The target is the UPF0235 protein E3J40_04600 from a Dehalococcoidia bacterium.

Target sequence: MEKEQVIVWVRVQPNASRNEVLGFKNGVLRVRIAAPPIKGKANQELIQYFSHILGIKKSTLTIAKGTTSKRKALGISGLTPDQVREQLAKLAMPKKGRPPV

Starting nanobody, numbered sequentially: QVQLQESGGGLVQAGGSLRLSCAASGSLRNPKDMGWYRQAPGKEREFVAGIDKSDKPAYADSVKGRFTISRDNDTVYLQMNSLKPEDTAVYYCAALGDDRDLGFIYIMYWGQGTQVTVSS

Every structure here is computed, and every effect on binding is a model's judgment of the predicted interface rather than a measurement.

The first trial changes D to I at position 101, in the binder's CDR3 loop, where the aspartate has a backbone hydrogen bond with target R85. The replacement is predicted to weaken binding. Isoleucine only grazes R85, and the lost bond, perhaps with the lost negative charge, may account for the cost.

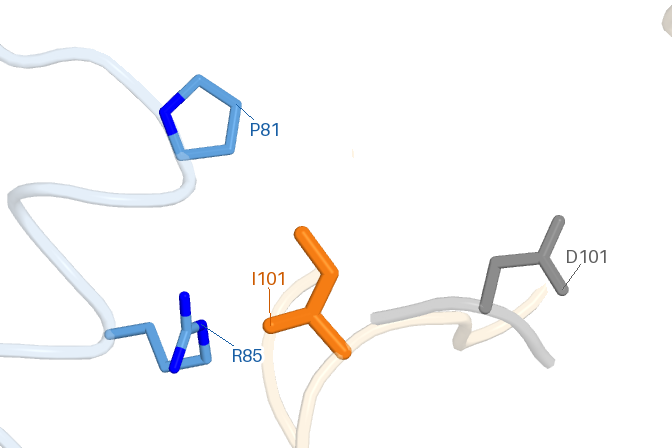
D to I at position 101 near target P81 and R85, with the old side chain gray, the new one orange and target residues blue. Dashes in these pictures mark polar contacts in a single prediction; the text follows the consensus of the predictions, so the two can differ.

The second trial pairs F to L at position 104 with Y to N at position 109, both in CDR3. F104 rests against target F24, R85 and A89, and Y109 against target E4. Predicted binding is about the same, and the parent sequence stays. L104 touches target F24 and P94, while N109 makes only faint contact, suggesting that neither ring is essential.

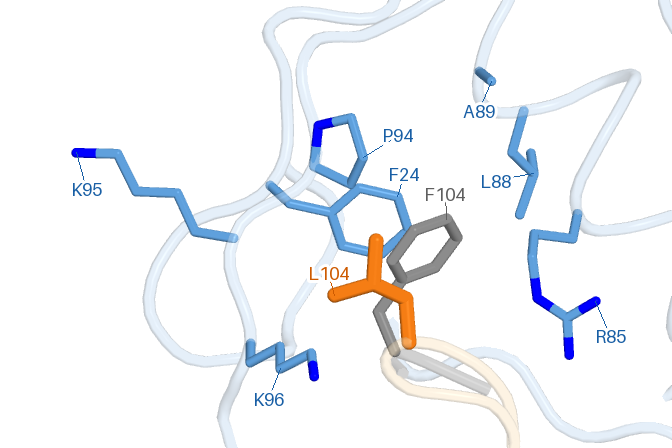
F to L at position 104, with target residues including F24, R85, A89 and P94.

Next come D to K at position 33, in CDR1, and L to N at position 102, in CDR3. D33 forms a salt bridge with target K65, while L102 brushes target P81 and R85. The pair comes out behind in the prediction. Neither new residue holds a contact, and binder Y37 loses its hydrogen bond to the target A64 backbone. Reversing the charge near K65 plausibly contributes, although it is not tested alone.

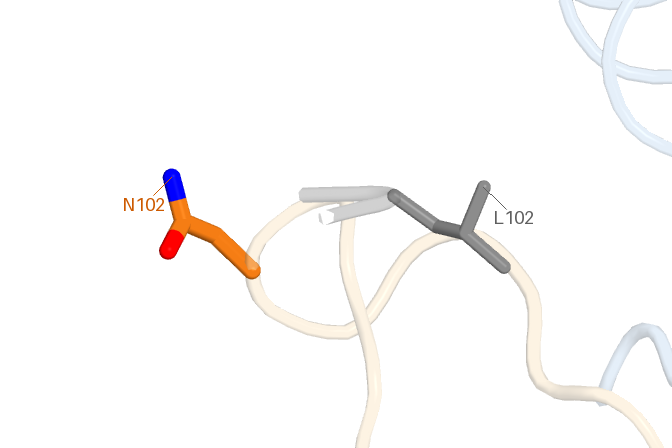
L to N at position 102, with no target residue near enough to draw.

The fourth trial combines L to R at position 96 with I to V at position 105. Within CDR3, L96 leans on target I7, and I105 on target V6, V84 and R85. This design is predicted to bind far worse. Its placement is too uncertain for contacts to be read, but either a new charge or a smaller side chain could disrupt hydrophobic packing.

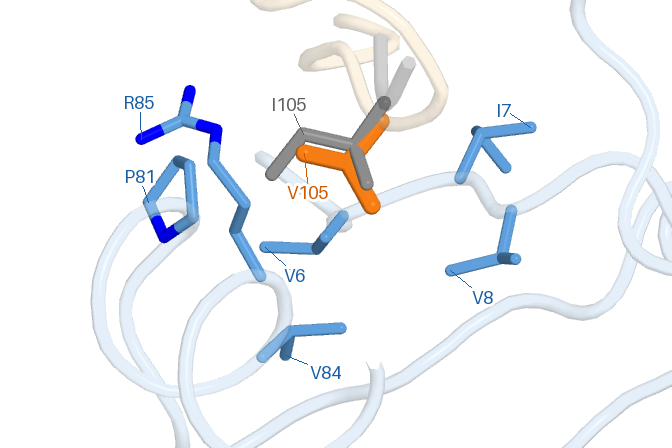
I to V at position 105, with target residues including V6, V84 and R85.

Another trial makes L to Q at position 102 and Y to L at position 106. L102 has little contact, whereas Y106, also in CDR3, lies against target W9 and pairs its backbone with target I7. The replacements are predicted to diminish binding sharply. No reliable bound arrangement emerges to show which is responsible.

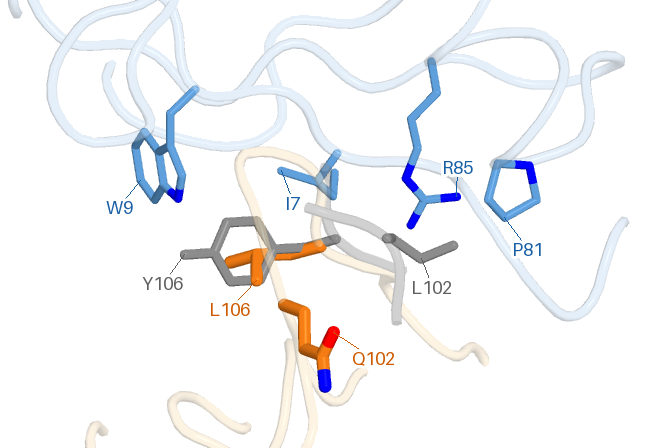
L to Q at position 102 and Y to L at position 106, with target I7, W9, P81 and R85.

Y to I at position 106 is then joined by I to K at position 107. Y106 contacts target I7 and W9, and I107 sits among target E4, V6 and P81. In the prediction, the variant falls far behind. Its position on the target is unresolved, though losing the ring or bringing a charge toward V6 and P81 could each be costly.

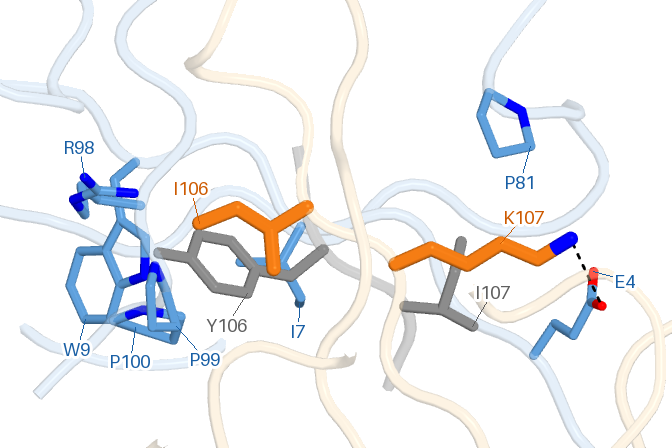
Y to I at position 106 and I to K at position 107, with target residues including E4, I7, W9 and P81.

The seventh trial changes L to E at position 96 and Y to Q at position 106, where the old side chains cover target I7 and W9 respectively. Together they are predicted to destabilize the complex. E96 finds no lasting partner, while Q106 keeps the backbone pairing and hydrogen-bonds to W9. That polar contact apparently cannot repay the lost nonpolar packing.

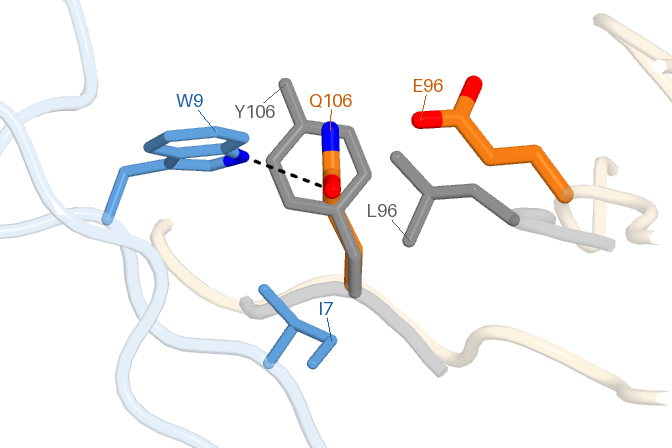
L to E at position 96 and Y to Q at position 106, with target I7 and W9.

L to I at position 96 follows, with F to L at position 104. The old residues meet target I7 and the target's F24, R85 and A89 patch respectively. The combination is predicted to weaken binding greatly, and no dependable contacts can be assigned. Since L104 was tolerated in another pairing, suspicion falls on isoleucine's branching near the backbone at 96, though the replacements may interact.

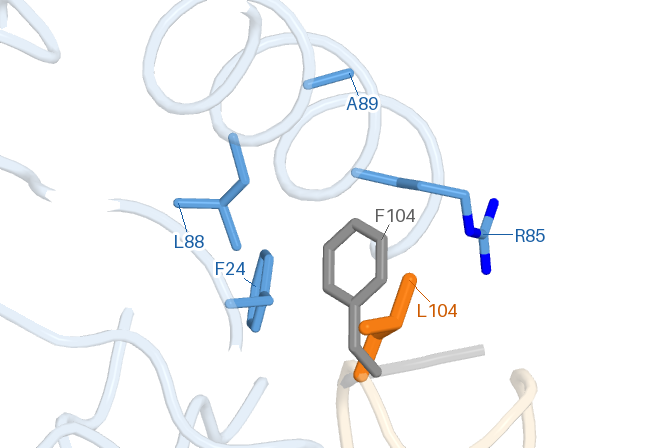
F to L at position 104, with target F24, R85, L88 and A89.

The ninth trial makes D to E at position 33, the partner of target K65, and Y to I at position 106, the partner of target W9. The result is predicted to bind worse. E33 preserves the salt bridge, but I106 settles on target I7 instead of W9, making the missing aromatic contact the likelier cause.

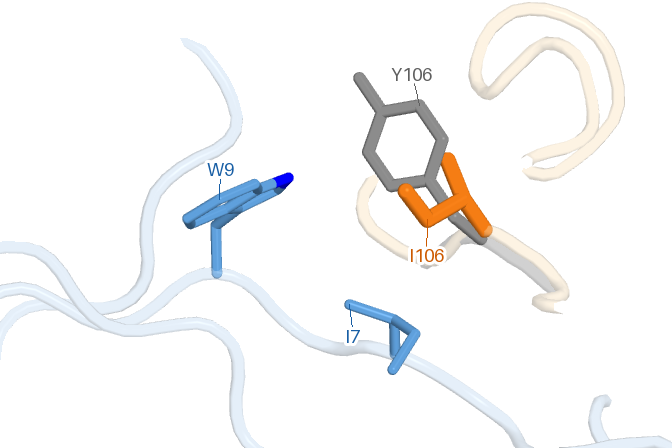
Y to I at position 106, with target I7 and W9.

Next, L to Y at position 102 accompanies Y to L at position 106. L102 skims target P81 and R85, and Y106 lies on target W9. This pair is predicted to diminish binding. Y102 fits against target P81, D82 and R85 and hydrogen-bonds to D82, yet L106 retains only its backbone bond. Losing the ring beside W9 again seems costly, even with new contacts elsewhere.

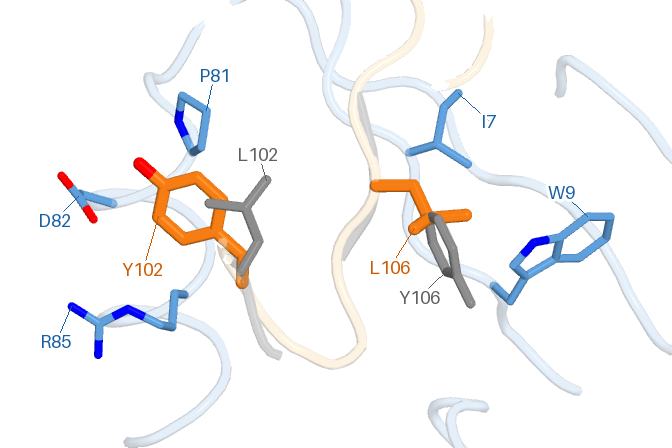
L to Y at position 102 and Y to L at position 106, with target I7, W9, P81, D82 and R85.

The eleventh trial couples D to E at position 33 with F to E at position 104. D33 bridges to target K65, and F104 touches target F24, R85 and A89. The design comes out ahead in the prediction and becomes the parent sequence. E33 keeps the bridge, binder F47 now meets K65, and E104 lies against target F24 and G27. Longer reach at 33 or an acid near target R85 might help, but the effects cannot be separated.

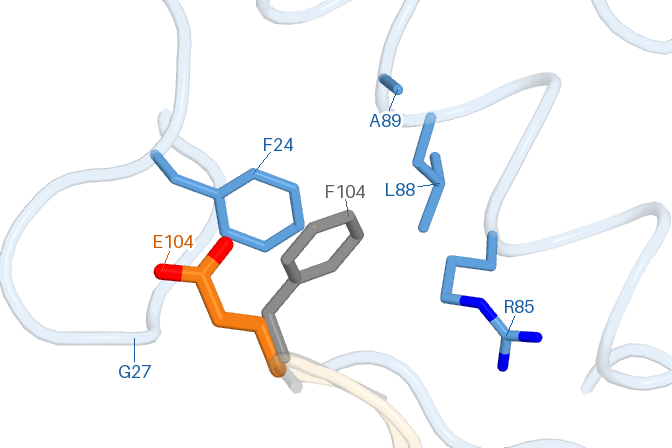
F to E at position 104, with target residues including F24, G27 and R85.

On this background comes M to L at position 108, a CDR3 residue that pairs its backbone with target Q5 and rests on target I7. The replacement is predicted to destabilize the complex severely. Leucine keeps both interactions, and only binder F47's contact with target K65 disappears, so the contacts hardly explain the size of the effect. Methionine's flexible, unbranched chain may simply fit better.

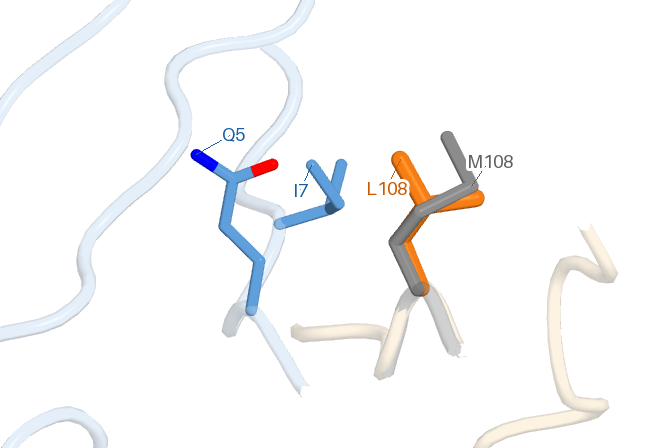
M to L at position 108, with target Q5 and I7.

The thirteenth trial changes I to L at position 105, which in the parent sequence nestles among target V6, V8, P81 and V84. This is predicted to strengthen binding and is carried forward. Leucine retains those neighbors and adds target R85, while binder R100 gains a salt bridge to target E4 and binder L102 settles on P81. Moving the branch point outward may seat the loop better in this hydrophobic hollow.

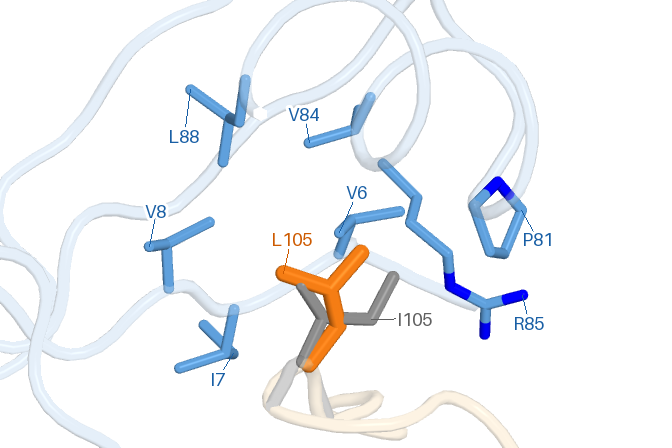
I to L at position 105, with target residues including V6, V8, P81, V84 and R85.

L to I at position 105, in that hollow, is then combined with M to Q at position 108, beside target Q5 and I7. The variant is predicted to bind much worse. Q108 keeps methionine's contacts, but I105 lets go of target P81, and binder R100 loses its salt bridge. Undoing the previous gain probably contributes, and a polar amide against I7 may add to the penalty.

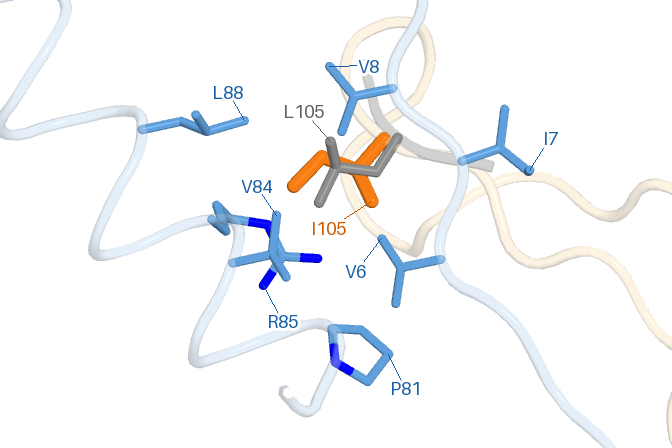
L to I at position 105, with target residues including V6, V8, P81, V84 and R85.

The fifteenth trial makes K to V at position 32, in CDR1, and A to E at position 58, in CDR2. Neither old residue touches the target consistently. The replacements are predicted to boost binding, and both enter the parent sequence. V32 remains unengaged, while E58 joins binder E33 in bridging to target K65. The added charge pair is the likelier reason, apparently outweighing lost hydrogen bonds to target A64 and R85, although V32 may also contribute.

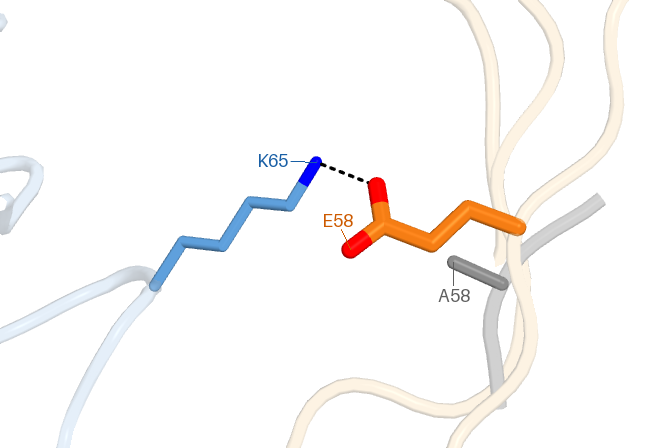
A to E at position 58, with target K65.

G to P at position 103 alters a CDR3 residue that only grazes target R85. It comes out behind in the prediction. Proline holds no contact, binder R100 loses its bridge to target E4, and binder L105 parts from target V8. The rigid ring may deny the loop a shape that glycine permits.

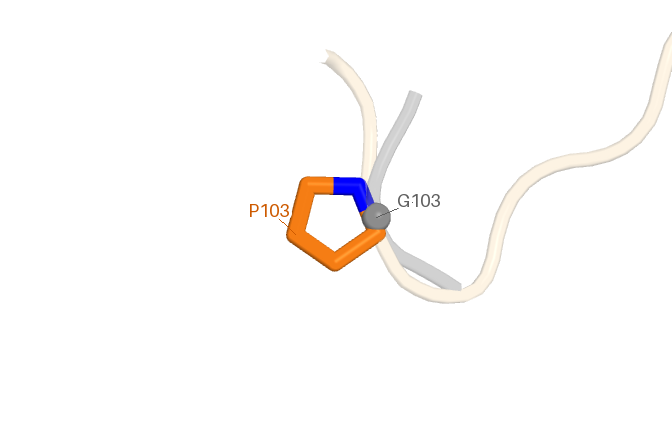
G to P at position 103, with no target residue near enough to draw.

The best design comes from the fifteenth trial, carries V32, E33, E58, E104 and L105, and is predicted to bind far better than the starting nanobody, with a confidently modelled interface.

Final sequence: QVQLQESGGGLVQAGGSLRLSCAASGSLRNPVEMGWYRQAPGKEREFVAGIDKSDKPEYADSVKGRFTISRDNDTVYLQMNSLKPEDTAVYYCAALGDDRDLGELYIMYWGQGTQVTVSS

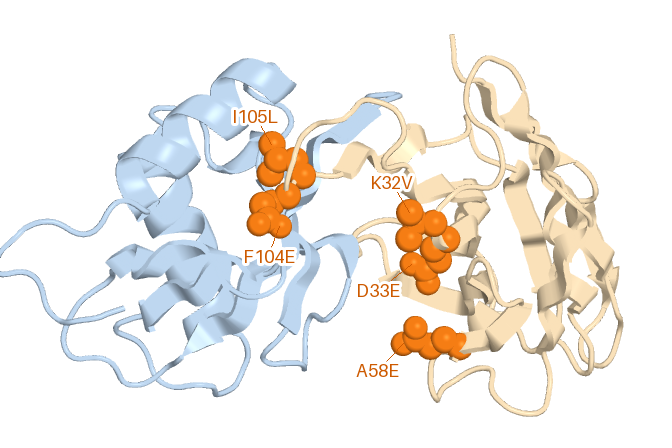
The final complex, with the target pale blue, the binder pale orange and side chains that differ from the start as orange spheres.

For this target, the predictions favor a binder that runs alongside its N-terminal strand, with Y106, M108 and framework W110 pairing their backbones with target I7, Q5 and K3. Side-chain shape matters around that pairing: methionine is preferred to leucine at 108, and leucine to isoleucine at 105. Paired replacements suggest, less firmly, keeping an aromatic ring at 106 against target W9, leucine at 96 against target I7, and a hydrophobic residue at 107.

Around this core, the predictions favor acids at binder positions 33 and 58 facing target K65, aspartate at 101 near target R85, and a loop that lets R100 reach target E4. Position 104 accepts glutamate and appears not to need a ring. They argue against proline at 103 and, more tentatively, against a positive charge at 33 or charged and polar side chains at the hydrophobic contacts.